# Reading a Predicted Interface: A Nanobody Against Ribosomal Protein bS16

Target, small ribosomal subunit protein bS16 from unclassified Mycoplasmatales: MVVKIRLTQRGKKHQRSYRIIAVDSRKPRDTGKYLEELGSCHYNPRTKKIEFNLKDKDKENIKKWLKRGAQPTEATEELIKKYL

Starting design, a nanobody (like the target, numbered sequentially along its chain): DVQLVESGGGLVHPGGSLRLSCAASGRLSDFYGVGWFRQAPGKDREFVAAIEIDDGRTYYADSVQGRFTISRDNDKNSVYLQMNSLKPEDTAVYYCAARLISYGGRDASKYYYWGRGTQVTVSS

In silico complex, binder last:
Amino acid sequence: MVVKIRLTQRGKKHQRSYRIIAVDSRKPRDTGKYLEELGSCHYNPRTKKIEFNLKDKDKENIKKWLKRGAQPTEATEELIKKYL
Amino acid sequence: DVQLVESGGGLVHPGGSLRLSCAASGRLSDFYGVGWFRQAPGKDREFVAAIEIDDGRTYYADSVQGRFTISRDNDKNSVYLQMNSLKPEDTAVYYCAARLISYGGRDASKYYYWGRGTQVTVSS
Repeated sequence: MVVKIRLTQRGKKHQRSYRIIAVDSRKPRDTGKYLEELGSCHYNPRTKKIEFNLKDKDKENIKKWLKRGAQPTEATEELIKKYL
Repeated sequence: DVQLVESGGGLVHPGGSLRLSCAASGRLSDFYGVGWFRQAPGKDREFVAAIEIDDGRTYYADSVQGRFTISRDNDKNSVYLQMNSLKPEDTAVYYCAARLISYGGRDASKYYYWGRGTQVTVSS
């Protein structure tokens, strides 16, 4: 099983709000299936930046998944390098 | 924030030895691995050695195999590079780096945290 860490949009499309999730790479995207929610972020149009709502516990949880072999997508890797 | 600080560099004659240290501000157990990379003037950064923090497994670039030994001390949050039988070709700035992910241990682009480097010069 290859675990990915990626962003997924919340149900309200116009809010630009995202969750960071761990998913089994064998599952189809957008099925709503994931292994664990790892945190949230949103796009701030004033700063034109993605802003993370990560507590210390969220950061530790993401680090644990990465250490266990989870592979961030390219977009998520860029944000992890910046905020973790 | 994670900080990595290298020390132990210097000038040494060919055949000599140096021991580099890399002190981490956080827990080593937060990383999957720690590695050493080096960059000589005008050249690309190259892999030297890496250690996986939990199980202690090590691996080395071919050019240093048998001469360099990487080790860790989890209690001191430090990683070491013992460099023996030094050659002029080993002259470079040596960087300590840490990675969170379980793959790409020889690939500099997969290391998210980097020290500022320490100069090693091997010269007559």

Every structure here is a computed model, and whether a replacement helps or hurts binding is likewise a computational prediction that no experiment has checked.

## D54W and K110F

In the starting design, the binder's Asp54 (CDR2) forms a salt bridge with the target's Lys67, and its Lys110 (CDR3) forms another with the target's Glu77. What happens if both charged residues become large aromatics, Trp54 and Phe110?

Computed binding goes down sharply, and the starting design remains the working design. The model gives no reliable position for either new side chain. A likely reason is that neither aromatic can replace the lost charge pairing, though the round cannot divide the blame between them.

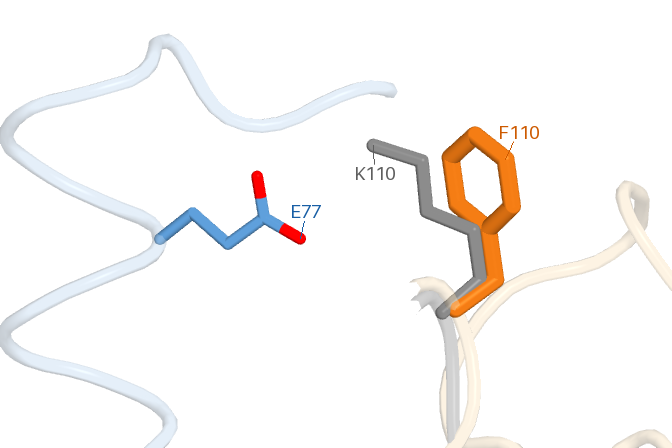
K110F, new side chain in orange and old one in gray, laid onto the working design's pose beside the target's Glu77 in blue. These views use one predicted model apiece and draw its polar contacts as dashes; the description keeps to bonds found in a majority of the models.

## Y32I, L100M and S102P

Three binder residues change together. Tyr32 (CDR1) lies against the target's Lys67, Leu100 (CDR3) rests on Lys63 and Leu66, and Ser102 (CDR3) makes only glancing contact with Lys67 and its neighbors. Do Ile32, Met100 and Pro102 serve better?

The triple variant is a poorer predicted binder, so it is set aside. None of the three new residues is placed with confidence. Losing the aromatic ring at 32 may contribute, but the bundle hides which replacement matters.

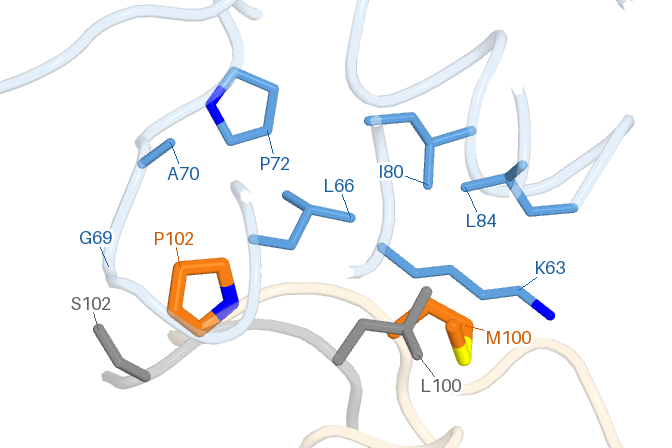
L100M and S102P, shown near the target's Lys63, Leu66, Gly69, Ala70, Pro72, Ile80 and Leu84.

## S29R and Y32W

Ser29 (CDR1) uses its backbone to hydrogen-bond the target's Lys67, the same residue that Tyr32 covers with its ring. Would Arg29 and the larger Trp32 strengthen this corner?

The score barely moves: the variant comes out level with the working design, which is kept. Arg29 retains the backbone bond. Trp32 still covers Lys67, and its side chain now hydrogen-bonds to the backbone of Leu66. Phe31 and Ile101 gain contacts too, with Lys67 and Pro72. Meanwhile the binder's Tyr112 loses its hydrogen bond to Glu77 and its contact with Ile80. Gains and losses may simply offset each other.

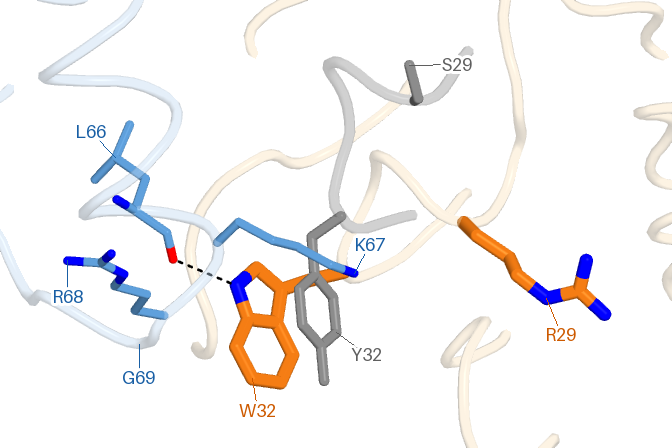
S29R and Y32W, shown with the target's Leu66, Lys67, Arg68 and Gly69.

## S29L

Now position 29 changes alone. If Ser29 reaches Lys67 only through its backbone, does it matter that the side chain becomes the greasy Leu?

It does, according to the prediction: the variant scores below the working design, which stays in place. Leu29 has no dependable modelled position, so the contacts do not show why. One possibility is that a greasy side chain is poorly suited to a spot beside a charged lysine.

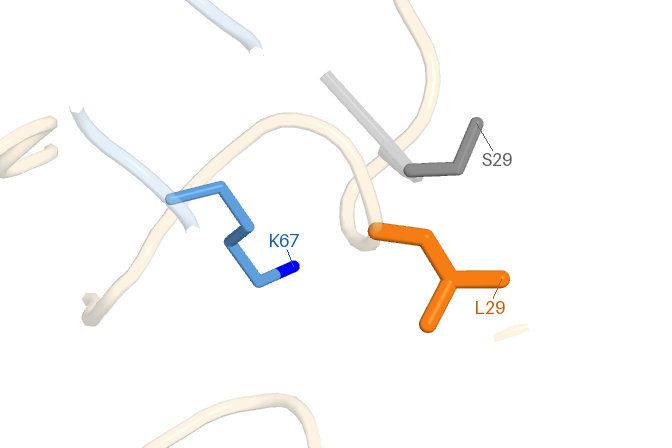
S29L, shown beside the target's Lys67.

## R27F and S102E

Arg27 (CDR1) forms a salt bridge with the target's Glu60, while Ser102 still only grazes Leu66, Lys67 and Gly69. What follows from making them Phe27 and Glu102?

This pair is far inferior by the score and is not carried forward. Neither new residue settles into a trustworthy position. Phe27 has no charge to offer Glu60, which may be part of the cost; the share owed to Glu102 is unknown.

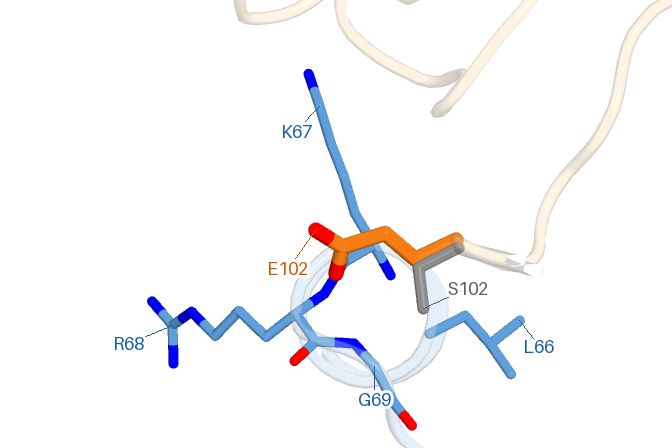
S102E, laid onto the working design's pose near the target's Leu66, Lys67, Arg68 and Gly69.

## Y103W

Tyr103 (CDR3) rests against the target's Gln71. Trp is also aromatic, but bigger. Is bigger better here?

No gain is predicted: the Trp103 variant comes out behind, and Tyr103 stays. The new ring's placement is uncertain, so any explanation is tentative. The extra bulk may be hard to accommodate.

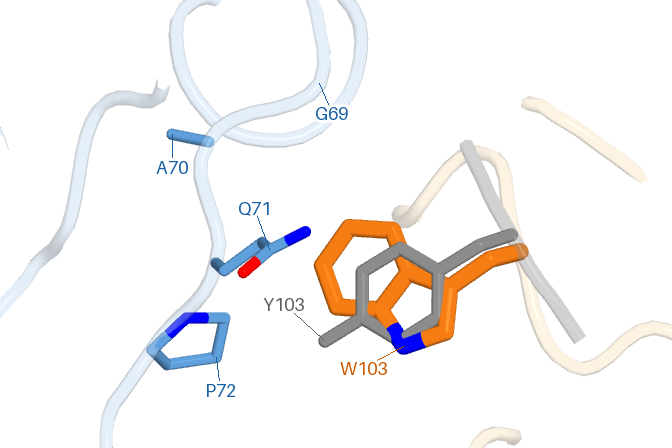
Y103W, shown with the target's Gly69, Ala70, Gln71 and Pro72.

## S102P, Y103F and Y112N

Tyr112 (CDR3) does a great deal in the working design: it hydrogen-bonds to the target's Glu77 and lies against Glu77, Ile80 and Lys81. Can Asn112 take over, while Pro102 replaces the lightly touching Ser102 and Phe103 replaces the Tyr resting on Gln71?

The triple replacement falls far behind in the prediction, and the working design is unchanged. All three new side chains lack a confident placement. Asn is polar but has no ring, so it probably cannot cover the surface Tyr112 covered. Still, the three effects cannot be separated.

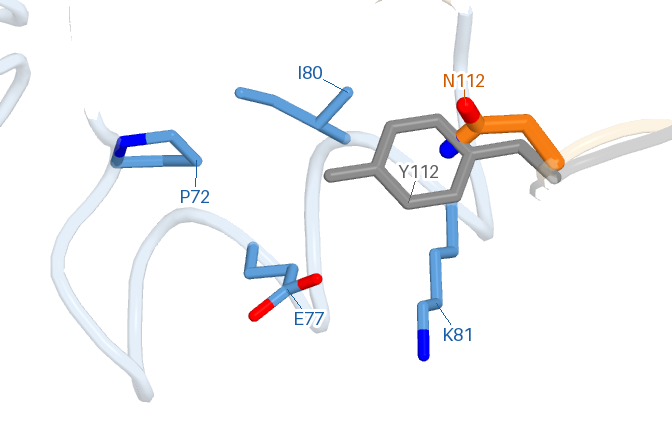
Y112N, laid onto the working design's pose near the target's Pro72, Glu77, Ile80 and Lys81.

## E52N, L100Y and S102P

Glu52 (CDR2) has no steady contact with the target. Leu100 rests on Lys63 and Leu66, and Ser102 makes only slight contact. What do Asn52, Tyr100 and Pro102 do together?

Computed binding goes up, and this variant becomes the working design. Tyr100 keeps both of Leu100's contacts and adds Leu84; Pro102 now sits against Lys67 and Gly69, and Tyr103 also meets Gly69. Asn52 still touches nothing steadily. There are modelled losses as well: the salt bridges of Asp54 and Lys110, and Tyr112's contact with Ile80. The broader CDR3 contact plausibly outweighs them, but the credit belongs to the set.

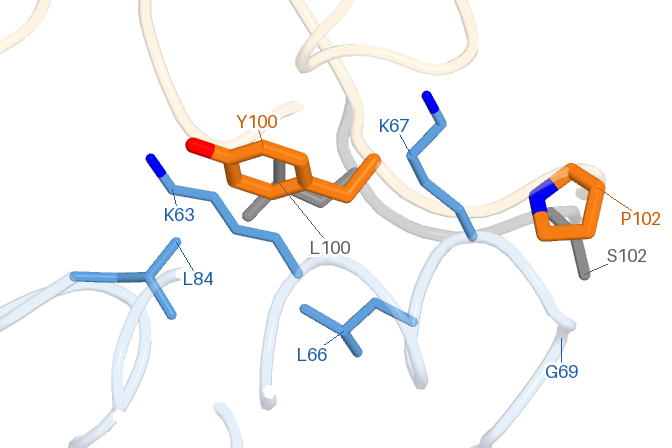
L100Y and S102P, shown with the target's Lys63, Leu66, Lys67, Gly69 and Leu84.

## Y103R

Tyr103 now lies against both Gly69 and Gln71. Could a long, positively charged Arg do the same job?

By the score, Arg103 is inferior, and the working design keeps its Tyr. The new side chain makes no steady contact with the target. Without an aromatic ring, it probably cannot rest on this loop as Tyr does.

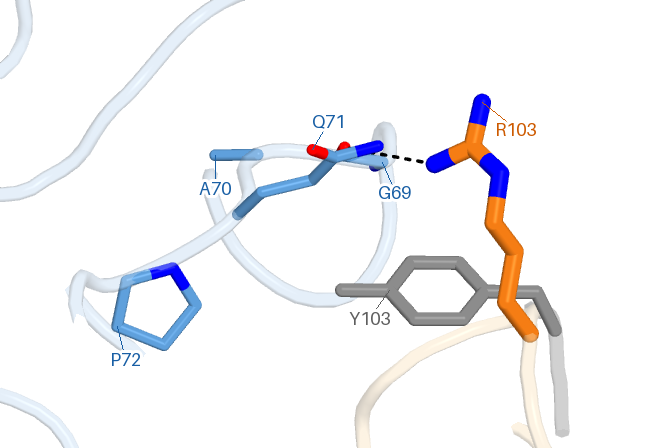
Y103R, shown with the target's Gly69, Ala70, Gln71 and Pro72.

## R27H

In the current working design, Arg27 no longer holds a steady contact with the target. Does changing it to His matter?

Hardly at all: the two designs are predicted to bind about equally well, and Arg27 is retained. His27 makes no steady contact either, which fits the flat result.

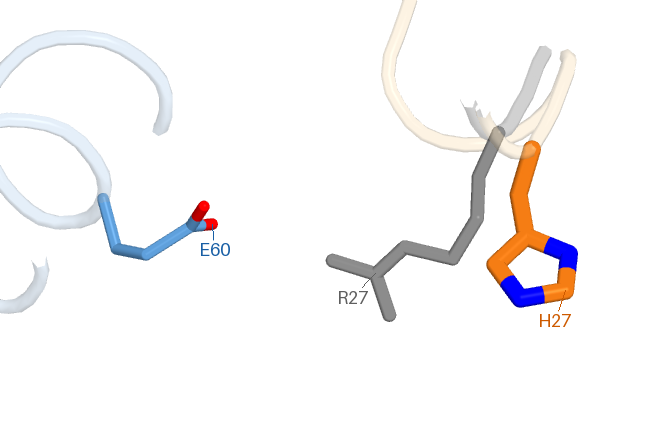
R27H, shown near the target's Glu60.

## S109R and Y113I

Ser109 (CDR3) hydrogen-bonds through its backbone to the target's Lys81. Tyr113 (CDR3) uses its side chain to hydrogen-bond the backbone of Leu84. What if they become Arg109 and Ile113?

The double variant is a better predicted binder and becomes the working design. Arg109 preserves the backbone bond, whereas Ile113 loses Tyr's hydrogen bond and only brushes Leu84. Elsewhere, Lys110 regains its salt bridge with Glu77, and Tyr112 its contact with Ile80. Those recovered contacts may explain the gain, though neither replacement can claim it alone.

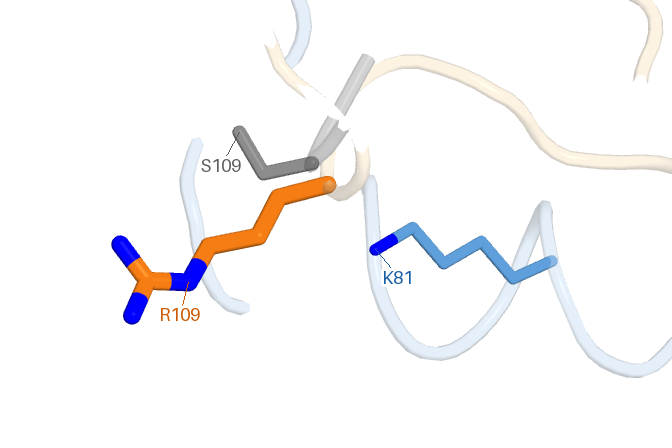
S109R, shown beside the target's Lys81.

## K110H

Lys110 is paired with Glu77 in the working design. His can carry a positive charge too, so is it an adequate stand-in?

The prediction says not: the variant scores below the working design, and Lys110 stays. His110 makes only slight contact with Glu77, and Tyr112 trades Ile80 for Leu84. His is mostly uncharged near neutral pH, which likely makes it a weaker partner for an acidic residue.

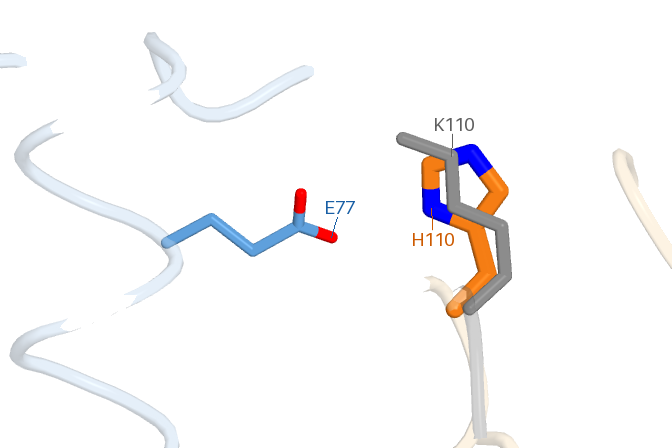
K110H, shown beside the target's Glu77.

## S29Q and Y112R

Ser29 still offers its backbone to Lys67, and Tyr112 still bonds to Glu77 while lying against Glu77, Ile80 and Lys81. Might Gln29 and Arg112 work, given that Arg could attract the acidic Glu77?

Computed binding drops steeply, and the pair is discarded. The model commits to no position for either residue. Arg112 would also sit near the positively charged Lys81, a plausible drawback, but Gln29 may contribute as well.

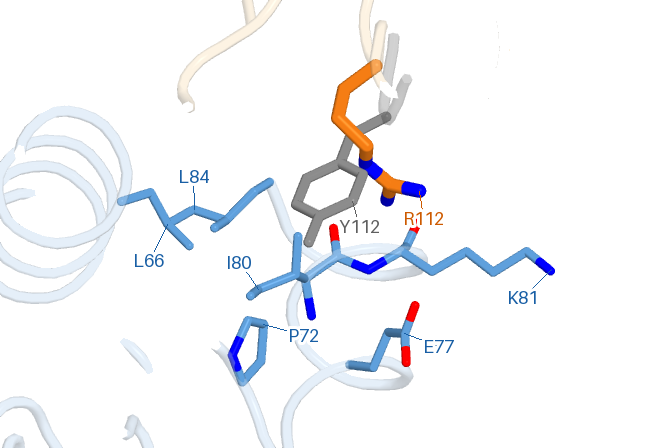
Y112R, shown with the target's Leu66, Pro72, Glu77, Ile80, Lys81 and Leu84.

## I101V

Ile101 (CDR3) rests on the target's Leu66. Val is similar but slightly smaller. Does so modest a trim register?

It does: the Val101 variant comes out ahead and is the new working design. Val101 keeps the contact with Leu66, and Tyr112 now also reaches Leu84. The smaller side chain may let neighboring residues settle more closely, but these contacts alone do not prove it.

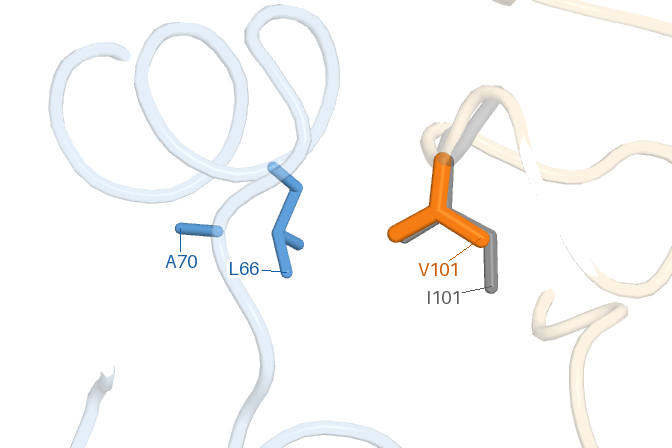
I101V, shown with the target's Leu66 and Ala70.

## P102G and Y112L

Pro102 lies against Gly69. Tyr112 bonds to Glu77 and covers Glu77, Ile80, Lys81 and Leu84. Can Gly102 and the greasy Leu112 hold the same ground?

The variant is much the poorer predicted binder, so the working design stands. Neither replacement has a reliable pose. Leu could still meet greasy neighbors, but it cannot hydrogen-bond to Glu77 through its side chain, a probable loss. Gly102's part remains unresolved.

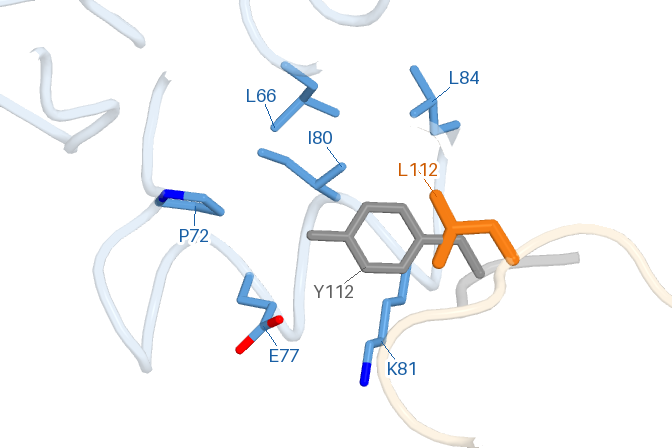
Y112L, shown with the target's Leu66, Pro72, Glu77, Ile80, Lys81 and Leu84.

## P102L, Y112F and I113Y

Here Phe112 keeps the ring of Tyr112 but drops the hydroxyl. Leu102 replaces the Pro resting on Gly69, and Tyr113 returns in place of an Ile that only skims Leu84. Is the ring at 112 enough?

This combination lands far below the working design, which is kept. All three placements are uncertain. Phe112 cannot make Tyr's side-chain hydrogen bond to Glu77, which may hurt, but the other two replacements cloud the comparison.

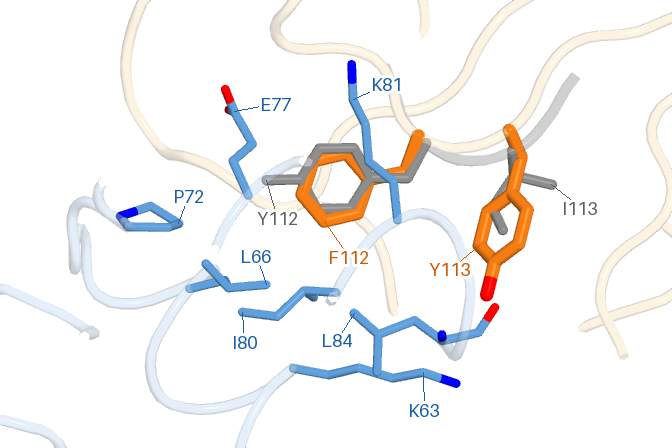
Y112F and I113Y, shown with the target's Lys63, Leu66, Pro72, Glu77, Ile80, Lys81 and Leu84.

## Y100L, V101I and P102S

Tyr100 covers Lys63, Leu66 and Leu84; Val101 rests on Leu66; Pro102 meets Gly69. What happens when all three return to the starting residues, Leu, Ile and Ser?

The reversal is far inferior by the score and is rejected. No new side chain is confidently placed. Leu100 lacks the aromatic surface of Tyr100, a likely part of the loss, but not one that can be isolated here.

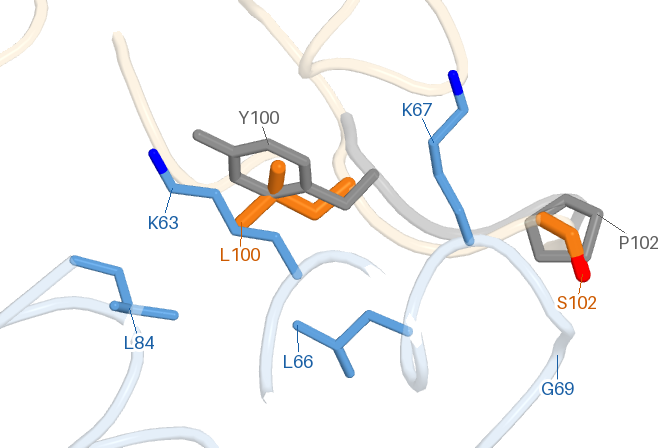
Y100L and P102S, shown with the target's Lys63, Leu66, Lys67, Gly69 and Leu84.

## The design that remains

The best design is therefore the one set by I101V, which also carries E52N, L100Y, S102P, S109R and Y113I. It is predicted to bind far better than the start, with moderate confidence in its modelled interface.

Best design: DVQLVESGGGLVHPGGSLRLSCAASGRLSDFYGVGWFRQAPGKDREFVAAINIDDGRTYYADSVQGRFTISRDNDKNSVYLQMNSLKPEDTAVYYCAARYVPYGGRDARKYYIWGRGTQVTVSS

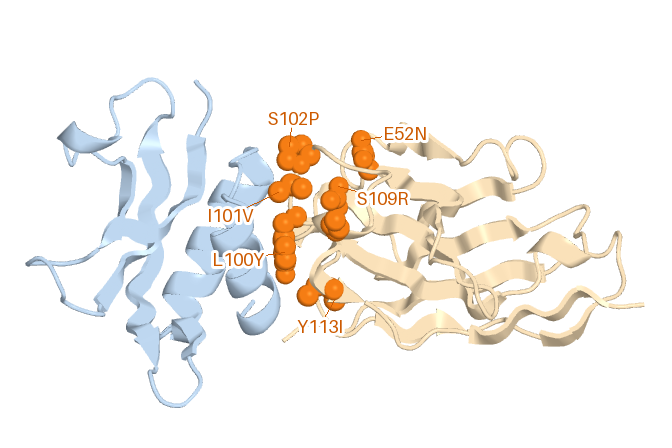
The whole final complex, with the target in pale blue, the binder in pale orange and the side chains that differ from the start as orange spheres.

## What this target wants from a binder

The predictions favor a CDR3-led interface that mixes aromatic rings with well-placed charge. At 112, they favor Tyr, which can both cover the helix around Ile80 and Lys81 and hydrogen-bond to Glu77. Asn, Arg, Leu and Phe all fell far behind there, though always alongside other replacements. At 103, Tyr suits the Gly69 to Gln71 loop; Trp and Arg each did worse alone.

At 110, Lys is favored as a partner for Glu77, since His alone was poorer. At 101, Val edges out Ile in a direct comparison. Tyr100 and Pro102 belong to the better designs, but their separate effects are unknown, and Pro102 also appeared in two losing sets. Arg109 and Ile113 likewise succeeded only as a pair.

In CDR1, the backbone of residue 29 meets Lys67, and a greasy Leu there is best avoided. Position 27 tolerates His once its contact with Glu60 is gone. Asp54 suits Lys67 by charge, but its only replacement, Trp, was tested together with K110F. Asp30 sits near Glu60, like charge facing like, and no round tests a change there.